# Side-chain swaps in a minibinder against an Ignavibacteria nucleotidyl transferase domain

Positive charges and greasy side chains lay close together at this site, with an acidic patch nearby. A binder had to cover the nonpolar surface without leaving charged groups stranded from both water and a partner. The target was a polymerase nucleotidyl transferase domain-containing protein from Ignavibacteria, and the binder had 86 residues. All structures and outcomes here came from computational prediction rather than measurement, and real binding may differ.

Target sequence: MYSKENVETIIHSFLDAIRNEIHVDKVYLFGSYAKGTPSKYSDIDLAVVSRDFEGVRFFDRKRLIKYLVKVNTDIQLHPFKLEDFTTDDPFVEEIIRTGIRVN

Starting binder: MKYKAYIFTDDGDRSTLTPIKSLDEEELIKLIKELVKKYNDEYNPDFADEVAKELKEAIEKGHDVLIKFIGIDSDGNFYYLIAVPE

The target's helical surface presented nonpolar Phe58, Ile65 and Val69 among basic Arg61, Lys62, Lys66 and Lys70. The starting binder covered it with strand residues, including Phe8, Leu17, Phe78, Tyr80 and Ile82. Binder Asp10 and Asp64 formed salt bridges with target Arg61 and Lys70, respectively, while binder Arg14 reached target Asp43 and Asp45. Each variant was built on the best design so far and compared with it.

## F8I and D64A

For the F8I and D64A variant, the predicted strength of binding shrank. Binder Phe8 had rested on target Ile65, and binder Asp64 had paired with target Lys70. With a smaller side chain at one position and no charge at the other, the binder could not be placed reliably. Either loss could have been responsible, and neither swap was kept.

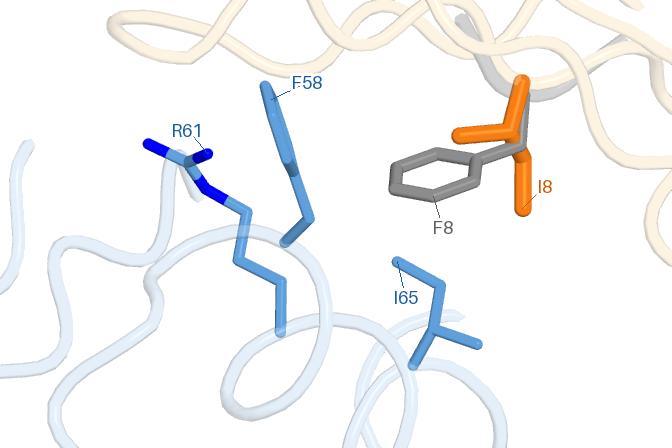
F8I is shown near target Phe58, Arg61 and Ile65, with the old side chain gray, the new one orange and target residues blue. The close-ups each come from a single predicted structure, whose polar contacts are dashed; the text counts only contacts that most of the models share.

## D10K and R14Y

When D10K and R14Y were introduced, modelled binding weakened sharply. No dependable bound structure emerged, but the chemistry suggested two costs. Binder Lys10 would bring a positive charge toward target Arg61, and binder Tyr14 could not form salt bridges with target Asp43 and Asp45. Both swaps were dropped.

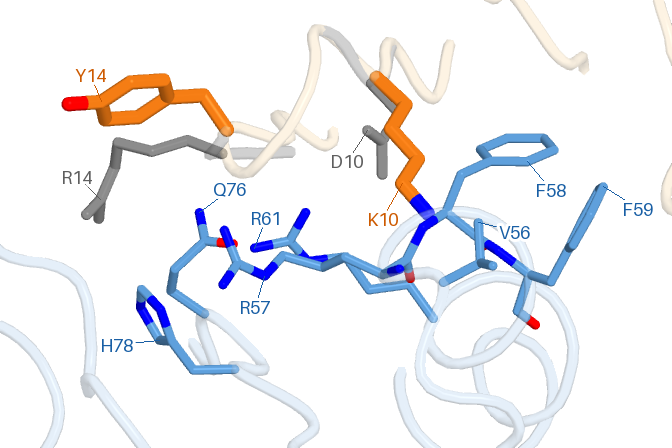
D10K and R14Y are laid onto the earlier design's pose, near target Phe58, Arg61, Gln76 and His78.

## F78H

The F78H variant was predicted to leave the binder far better able to bind the target. Binder His78, on a strand, lay against target Phe58 just as phenylalanine had. Elsewhere, binder Phe8 and Asp10 settled against target Arg61, binder Ile67 reached target Lys66, and binder Tyr80 left target Phe58. The smaller, more polar ring may have let the sheet sit more comfortably on the target. This became the best design so far.

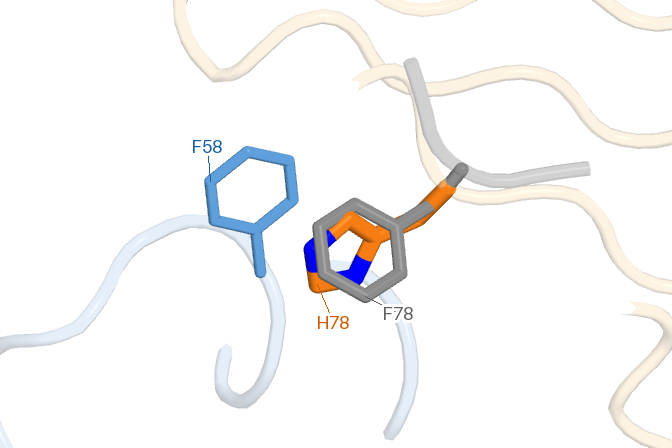
F78H is shown beside target Phe58.

## D10E and D13W

Following D10E and D13W, the binder was expected to bind much more weakly. Binder Glu10 retained the salt bridge to target Arg61 but no longer nestled against it. In the adjoining loop, binder Trp13 kept its backbone hydrogen bond to that arginine and reached target Phe91. However, binder Phe8, Val65 and Ile67 lost their respective contacts with target Arg61, Lys70 and Lys66. The extra bulk may have shifted the fit, and the pair was discarded.

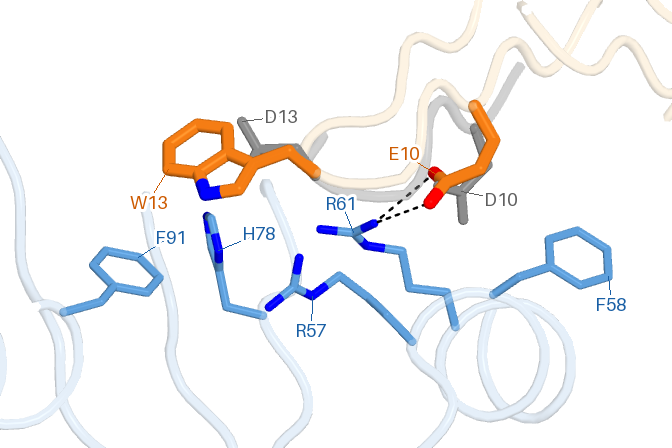
D10E and D13W are shown with target Phe58, Arg61 and Phe91.

## D10R, D13F and R14K

For the D10R, D13F and R14K variant, computed binding strength fell steeply, and the binder's position became uncertain. These swaps removed acidic side chains near target Arg61 and changed the binder's partner for target Asp43 and Asp45. Repulsion between binder Arg10 and target Arg61 was a plausible cause, though it was not tested alone. None was retained.

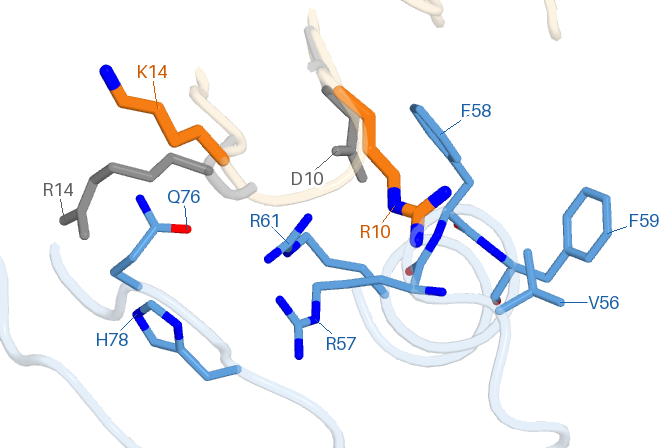
D10R and R14K are laid onto the earlier design's pose, near target Phe58, Arg61 and Gln76.

## D13E

With D13E introduced, predicted binding stayed about the same. Binder residue 13 hydrogen-bonded to target Arg61 through its backbone, which probably explained why a slightly longer acidic side chain mattered little. Binder Ser15 lost its close fit against that arginine at no evident cost. Asp13 stayed.

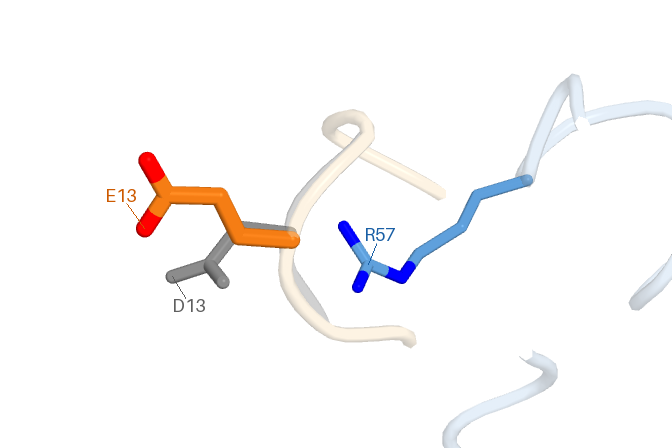
D13E is shown near target Arg57.

## F8M, D11F and I82K

The F8M, D11F and I82K variant was expected to leave the binder far less able to bind, and it yielded no trustworthy complex. Binder Phe8 had covered target Arg61 and Ile65, while binder Asp11 had only grazed target Phe58. Binder Ile82 had faced target Ile65 and Val69, where a lysine's charge would be costly to bury. The effects could not be separated, and all three swaps were dropped.

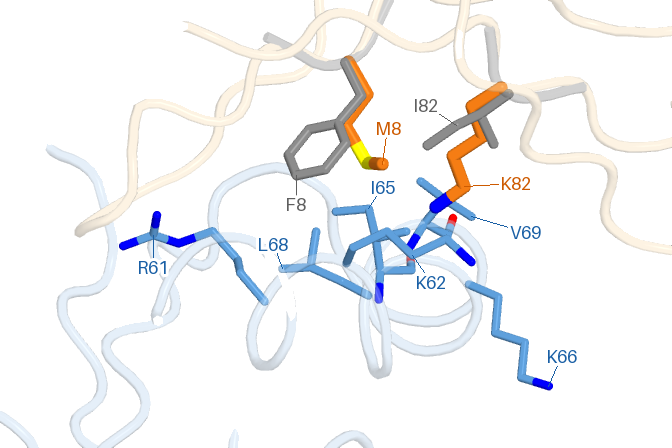
F8M and I82K are laid onto the earlier design's pose, near target Arg61, Ile65 and Val69.

## R14E, I67L and I82V

Following R14E, I67L and I82V, the binder was predicted to bind much more weakly. Binder Glu14 gave up the salt bridges to target Asp43 and Asp45, whose charge it now shared, and merely brushed target Arg61. Binder Leu67 met target Lys62 and Ile65 instead of Lys66, while binder Val82 retained target Val69 but lost Ile65. Charge reversal seemed the likeliest culprit, although the packing had changed too. The set was not kept.

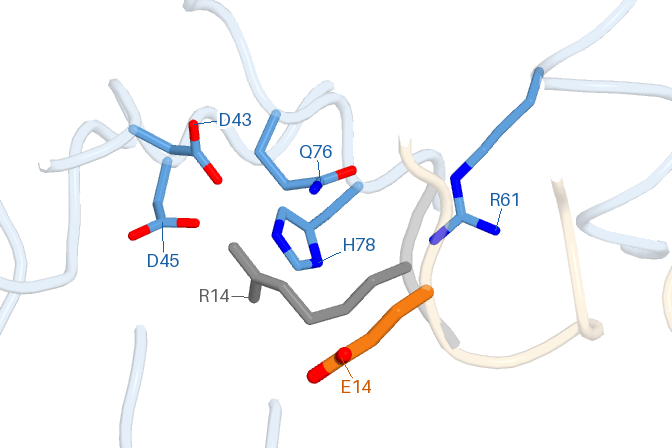
R14E is shown with target Asp43, Asp45, Arg61 and Gln76.

## L66A

For the L66A variant, the modelled strength of binding persisted. Neither leucine nor alanine at this binder strand position made lasting contact with the target, consistent with the neutral result. Elsewhere, binder Tyr6 gained target Val69 and binder Leu17 lost target Ile65. Leu66 remained.

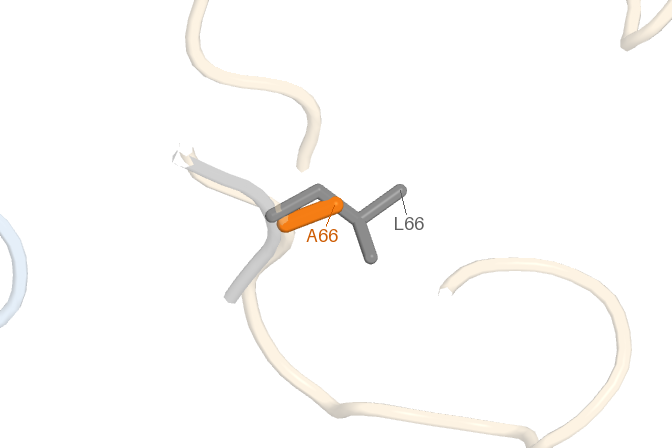
L66A is shown, with no target residue close enough to be drawn.

## S15D

When S15D was introduced, expected binding weakened greatly. Binder Ser15 had sat against target Arg61 and hydrogen-bonded to target Gln76 through both backbone and side chain. With aspartate, no reliable binding arrangement was found. The position probably needed a small, neutral hydrogen-bonding group, and a nearby arginine was not enough to make an acid welcome. Serine stayed.

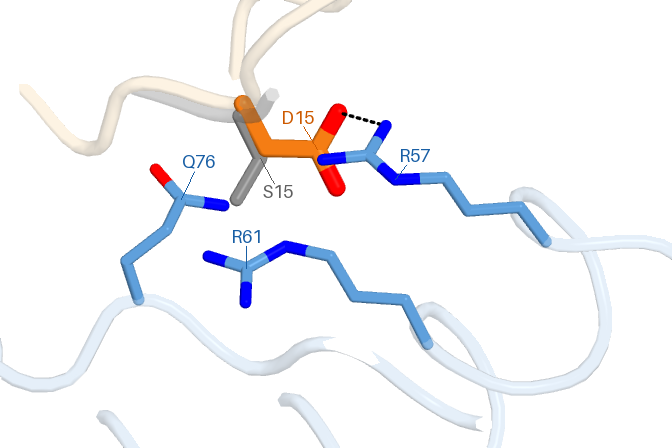
S15D is shown with target Arg57, Arg61 and Gln76.

## R14M and I82F

The R14M and I82F variant was computed to leave the binder much less able to bind, with no well-defined placement. Binder Met14 lacked the charge to pair with target Asp43 and Asp45, and binder Phe82 may have crowded target Ile65 and Val69. Neither swap was carried forward.

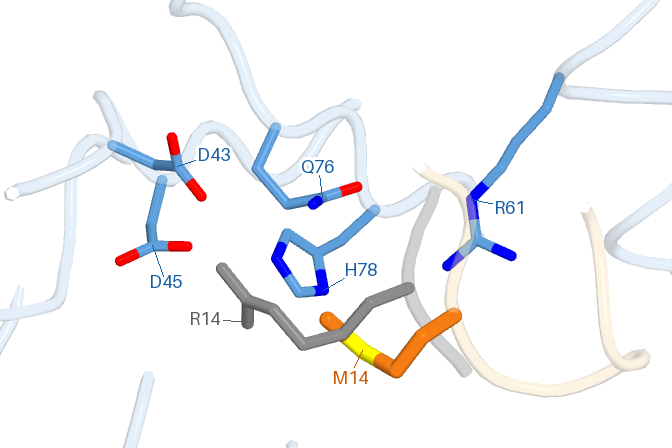
R14M is shown with target Asp43, Asp45 and Gln76.

## R14Y and I82A

Following R14Y and I82A, the binder was predicted to bind more strongly. Binder Tyr14 traded the salt bridges for packing against target Gln76 and His78. Binder Ala82 scarcely reached target Ile65 and Val69, but its neighbours filled in: Ile67 and Tyr80 met the isoleucine, and Tyr6 met the valine. Binder Ser15 and Leu17 lost contact with target Arg61 and Ile65, respectively.

Less bulk at binder position 82 may have allowed this repacking, though neither swap could be credited alone. The salt bridges from position 14 were evidently dispensable in this setting. This became the best design so far.

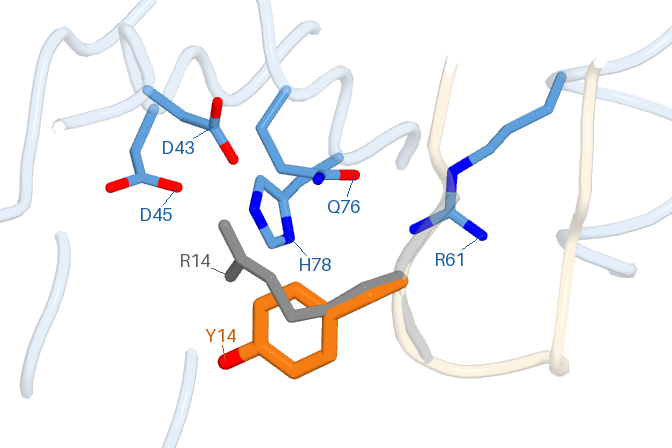
R14Y is shown with target Asp43, Asp45, Gln76 and His78.

## D64E and G76Y

For the D64E and G76Y variant, predicted binding strength declined. Binder Glu64 preserved the salt bridge to target Lys70, and binder Tyr76, like the glycine before it, only skimmed target Phe58. These nearly unchanged contacts did not explain the loss. Both swaps were set aside.

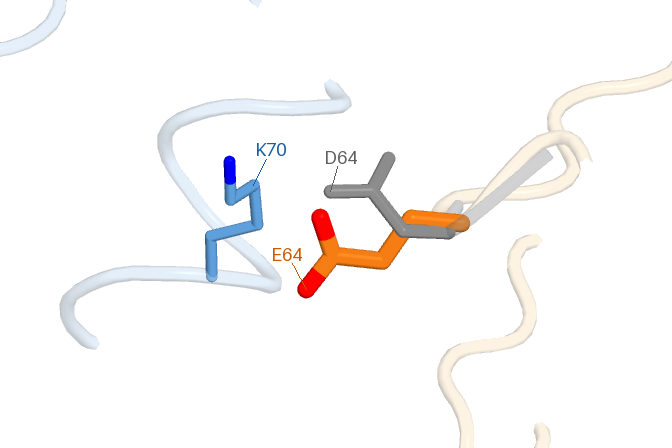
D64E is shown beside target Lys70.

## F8V

With F8V introduced, computed binding weakened considerably. Binder Val8 still touched target Ile65 but no longer covered Arg61. Binder Leu17 also lost target Val69, and a new backbone hydrogen bond from binder Gly12 to target Arg61 did not compensate. This lone swap suggested that phenylalanine's broad ring was valuable for spanning both the arginine and the isoleucine. Phe8 stayed.

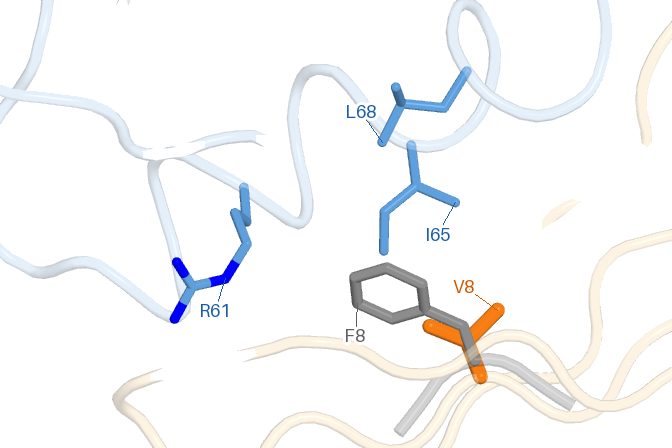
F8V is shown with target Arg61, Ile65 and Leu68.

## F8I and A82M

The F8I and A82M variant was predicted to leave the binder far less able to bind, and its placement was unresolved. The pair removed the binder's ring over target Arg61 and Ile65 and returned bulk opposite target Ile65 and Val69. Either change could have spoiled the packing, and neither was kept.

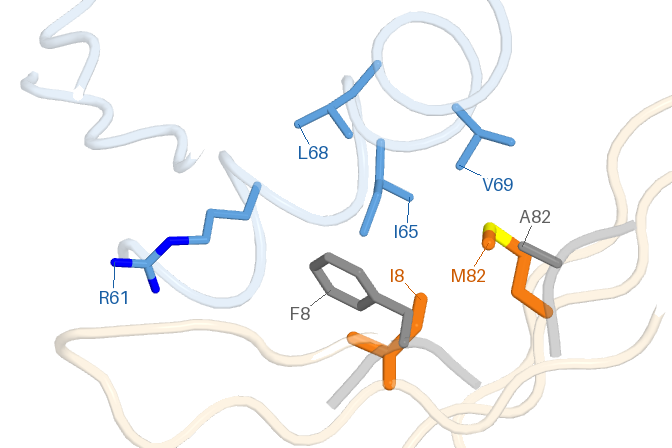
F8I and A82M are shown with target Arg61, Ile65, Leu68 and Val69.

## F8M, D64G and V65A

Following F8M, D64G and V65A, the binder was expected to bind far more weakly. Binder Met8 still reached target Arg61 and Ile65, and binder Ala65 still met target Lys66 and Lys70. Binder Gly64, however, lost the salt bridge to that last lysine, and binder Tyr80 slipped off target Ile65. The missing charge, a looser loop or methionine's flexibility could each have contributed. All three swaps were dropped.

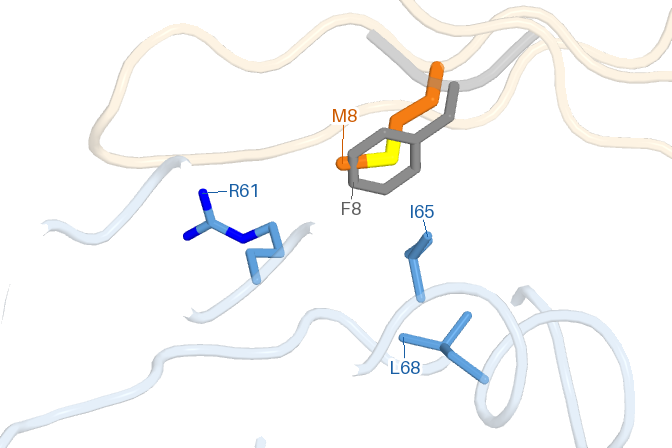
F8M is shown with target Arg61, Ile65 and Leu68.

## Y6W, D11T and Y14R

For the Y6W, D11T and Y14R variant, the predicted strength of binding grew. Binder Trp6 laid a larger ring on target Val69 and Thr73, the residues tyrosine had touched, while binder Thr11 remained marginal to target Phe58. Binder Arg14 gave up target His78 but restored the salt bridges to target Asp43 and Asp45. Binder Gly12 gained a backbone hydrogen bond to target Arg61, and binder Val84 left target Val69. Broader nonpolar cover and renewed charge pairing may both have helped. This became the best design so far.

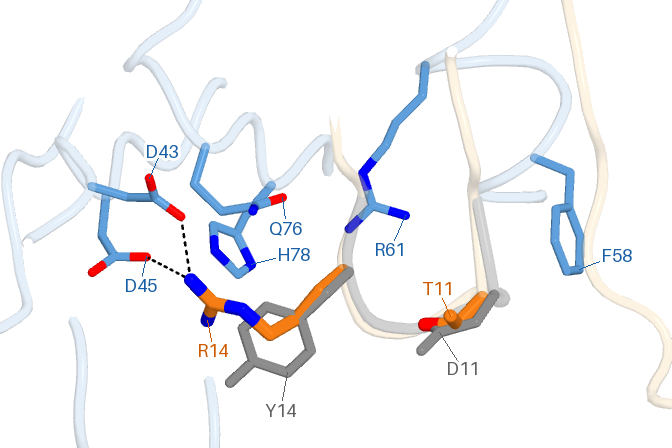
Y14R and D11T are shown with target Asp43, Asp45, Phe58 and Gln76.

## Y3L

When Y3L was introduced, modelled binding weakened sharply, and no credible bound position remained. Binder Tyr3, on the first strand, had made no persistent target contact, so the interface offered no explanation. Its ring may have supported the binder's own fold. Tyrosine was retained.

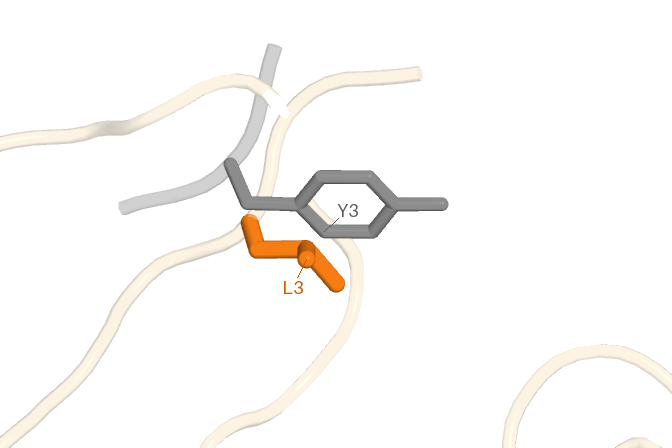
Y3L is shown, with no target residue near enough to be drawn.

## What this target wanted from a binder

The best design overall carried Y6W, D11T, F78H and I82A, with position 14 back at arginine. It was predicted to bind far better than the starting design, through a confidently modelled interface.

Final binder: MKYKAWIFTDTGDRSTLTPIKSLDEEELIKLIKELVKKYNDEYNPDFADEVAKELKEAIEKGHDVLIKFIGIDSDGNHYYLAAVPE

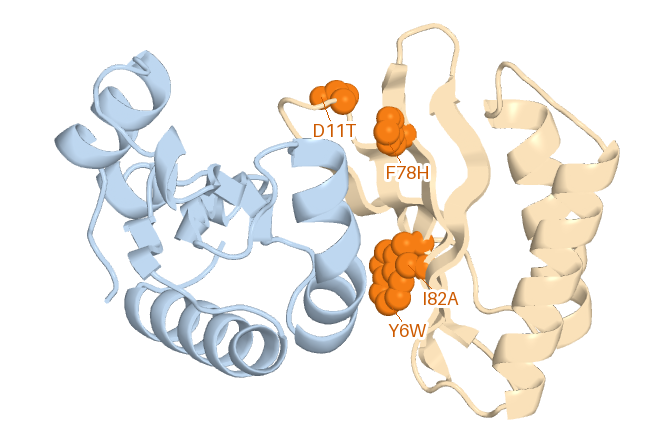
The whole final complex is shown with the target pale blue, the binder pale orange and side chains that differ from the start as orange spheres.

The predictions favored rings over the target's helical surface. Binder Phe8 spanned target Arg61 and Ile65, and every variant that replaced it fared worse. Histidine at binder position 78, against target Phe58, gave the only gain traceable to a single swap. Binder Trp6 and Leu17 covered target Val69 and Thr73, while binder Ile67 and Tyr80 shared target Ile65. Alanine suited binder position 82 among these neighbours, although it was never tested alone.

Around that packing, the predictions favored aspartates at binder positions 10 and 64, facing target Arg61 and Lys70, and a small, neutral serine at position 15 for target Gln76. Binder Arg14 matched target Asp43 and Asp45, though tyrosine could also serve there. Binder positions 12 and 13 held target Arg61 through their backbones.

The clearest changes to avoid, by these predictions, were shrinking binder Phe8 to valine, making Ser15 acidic and replacing Tyr3 with leucine despite its lack of target contact. Combined swaps also argued, less firmly, against a positive charge at binder position 10, a negative one at 14, and bulk or charge at 82.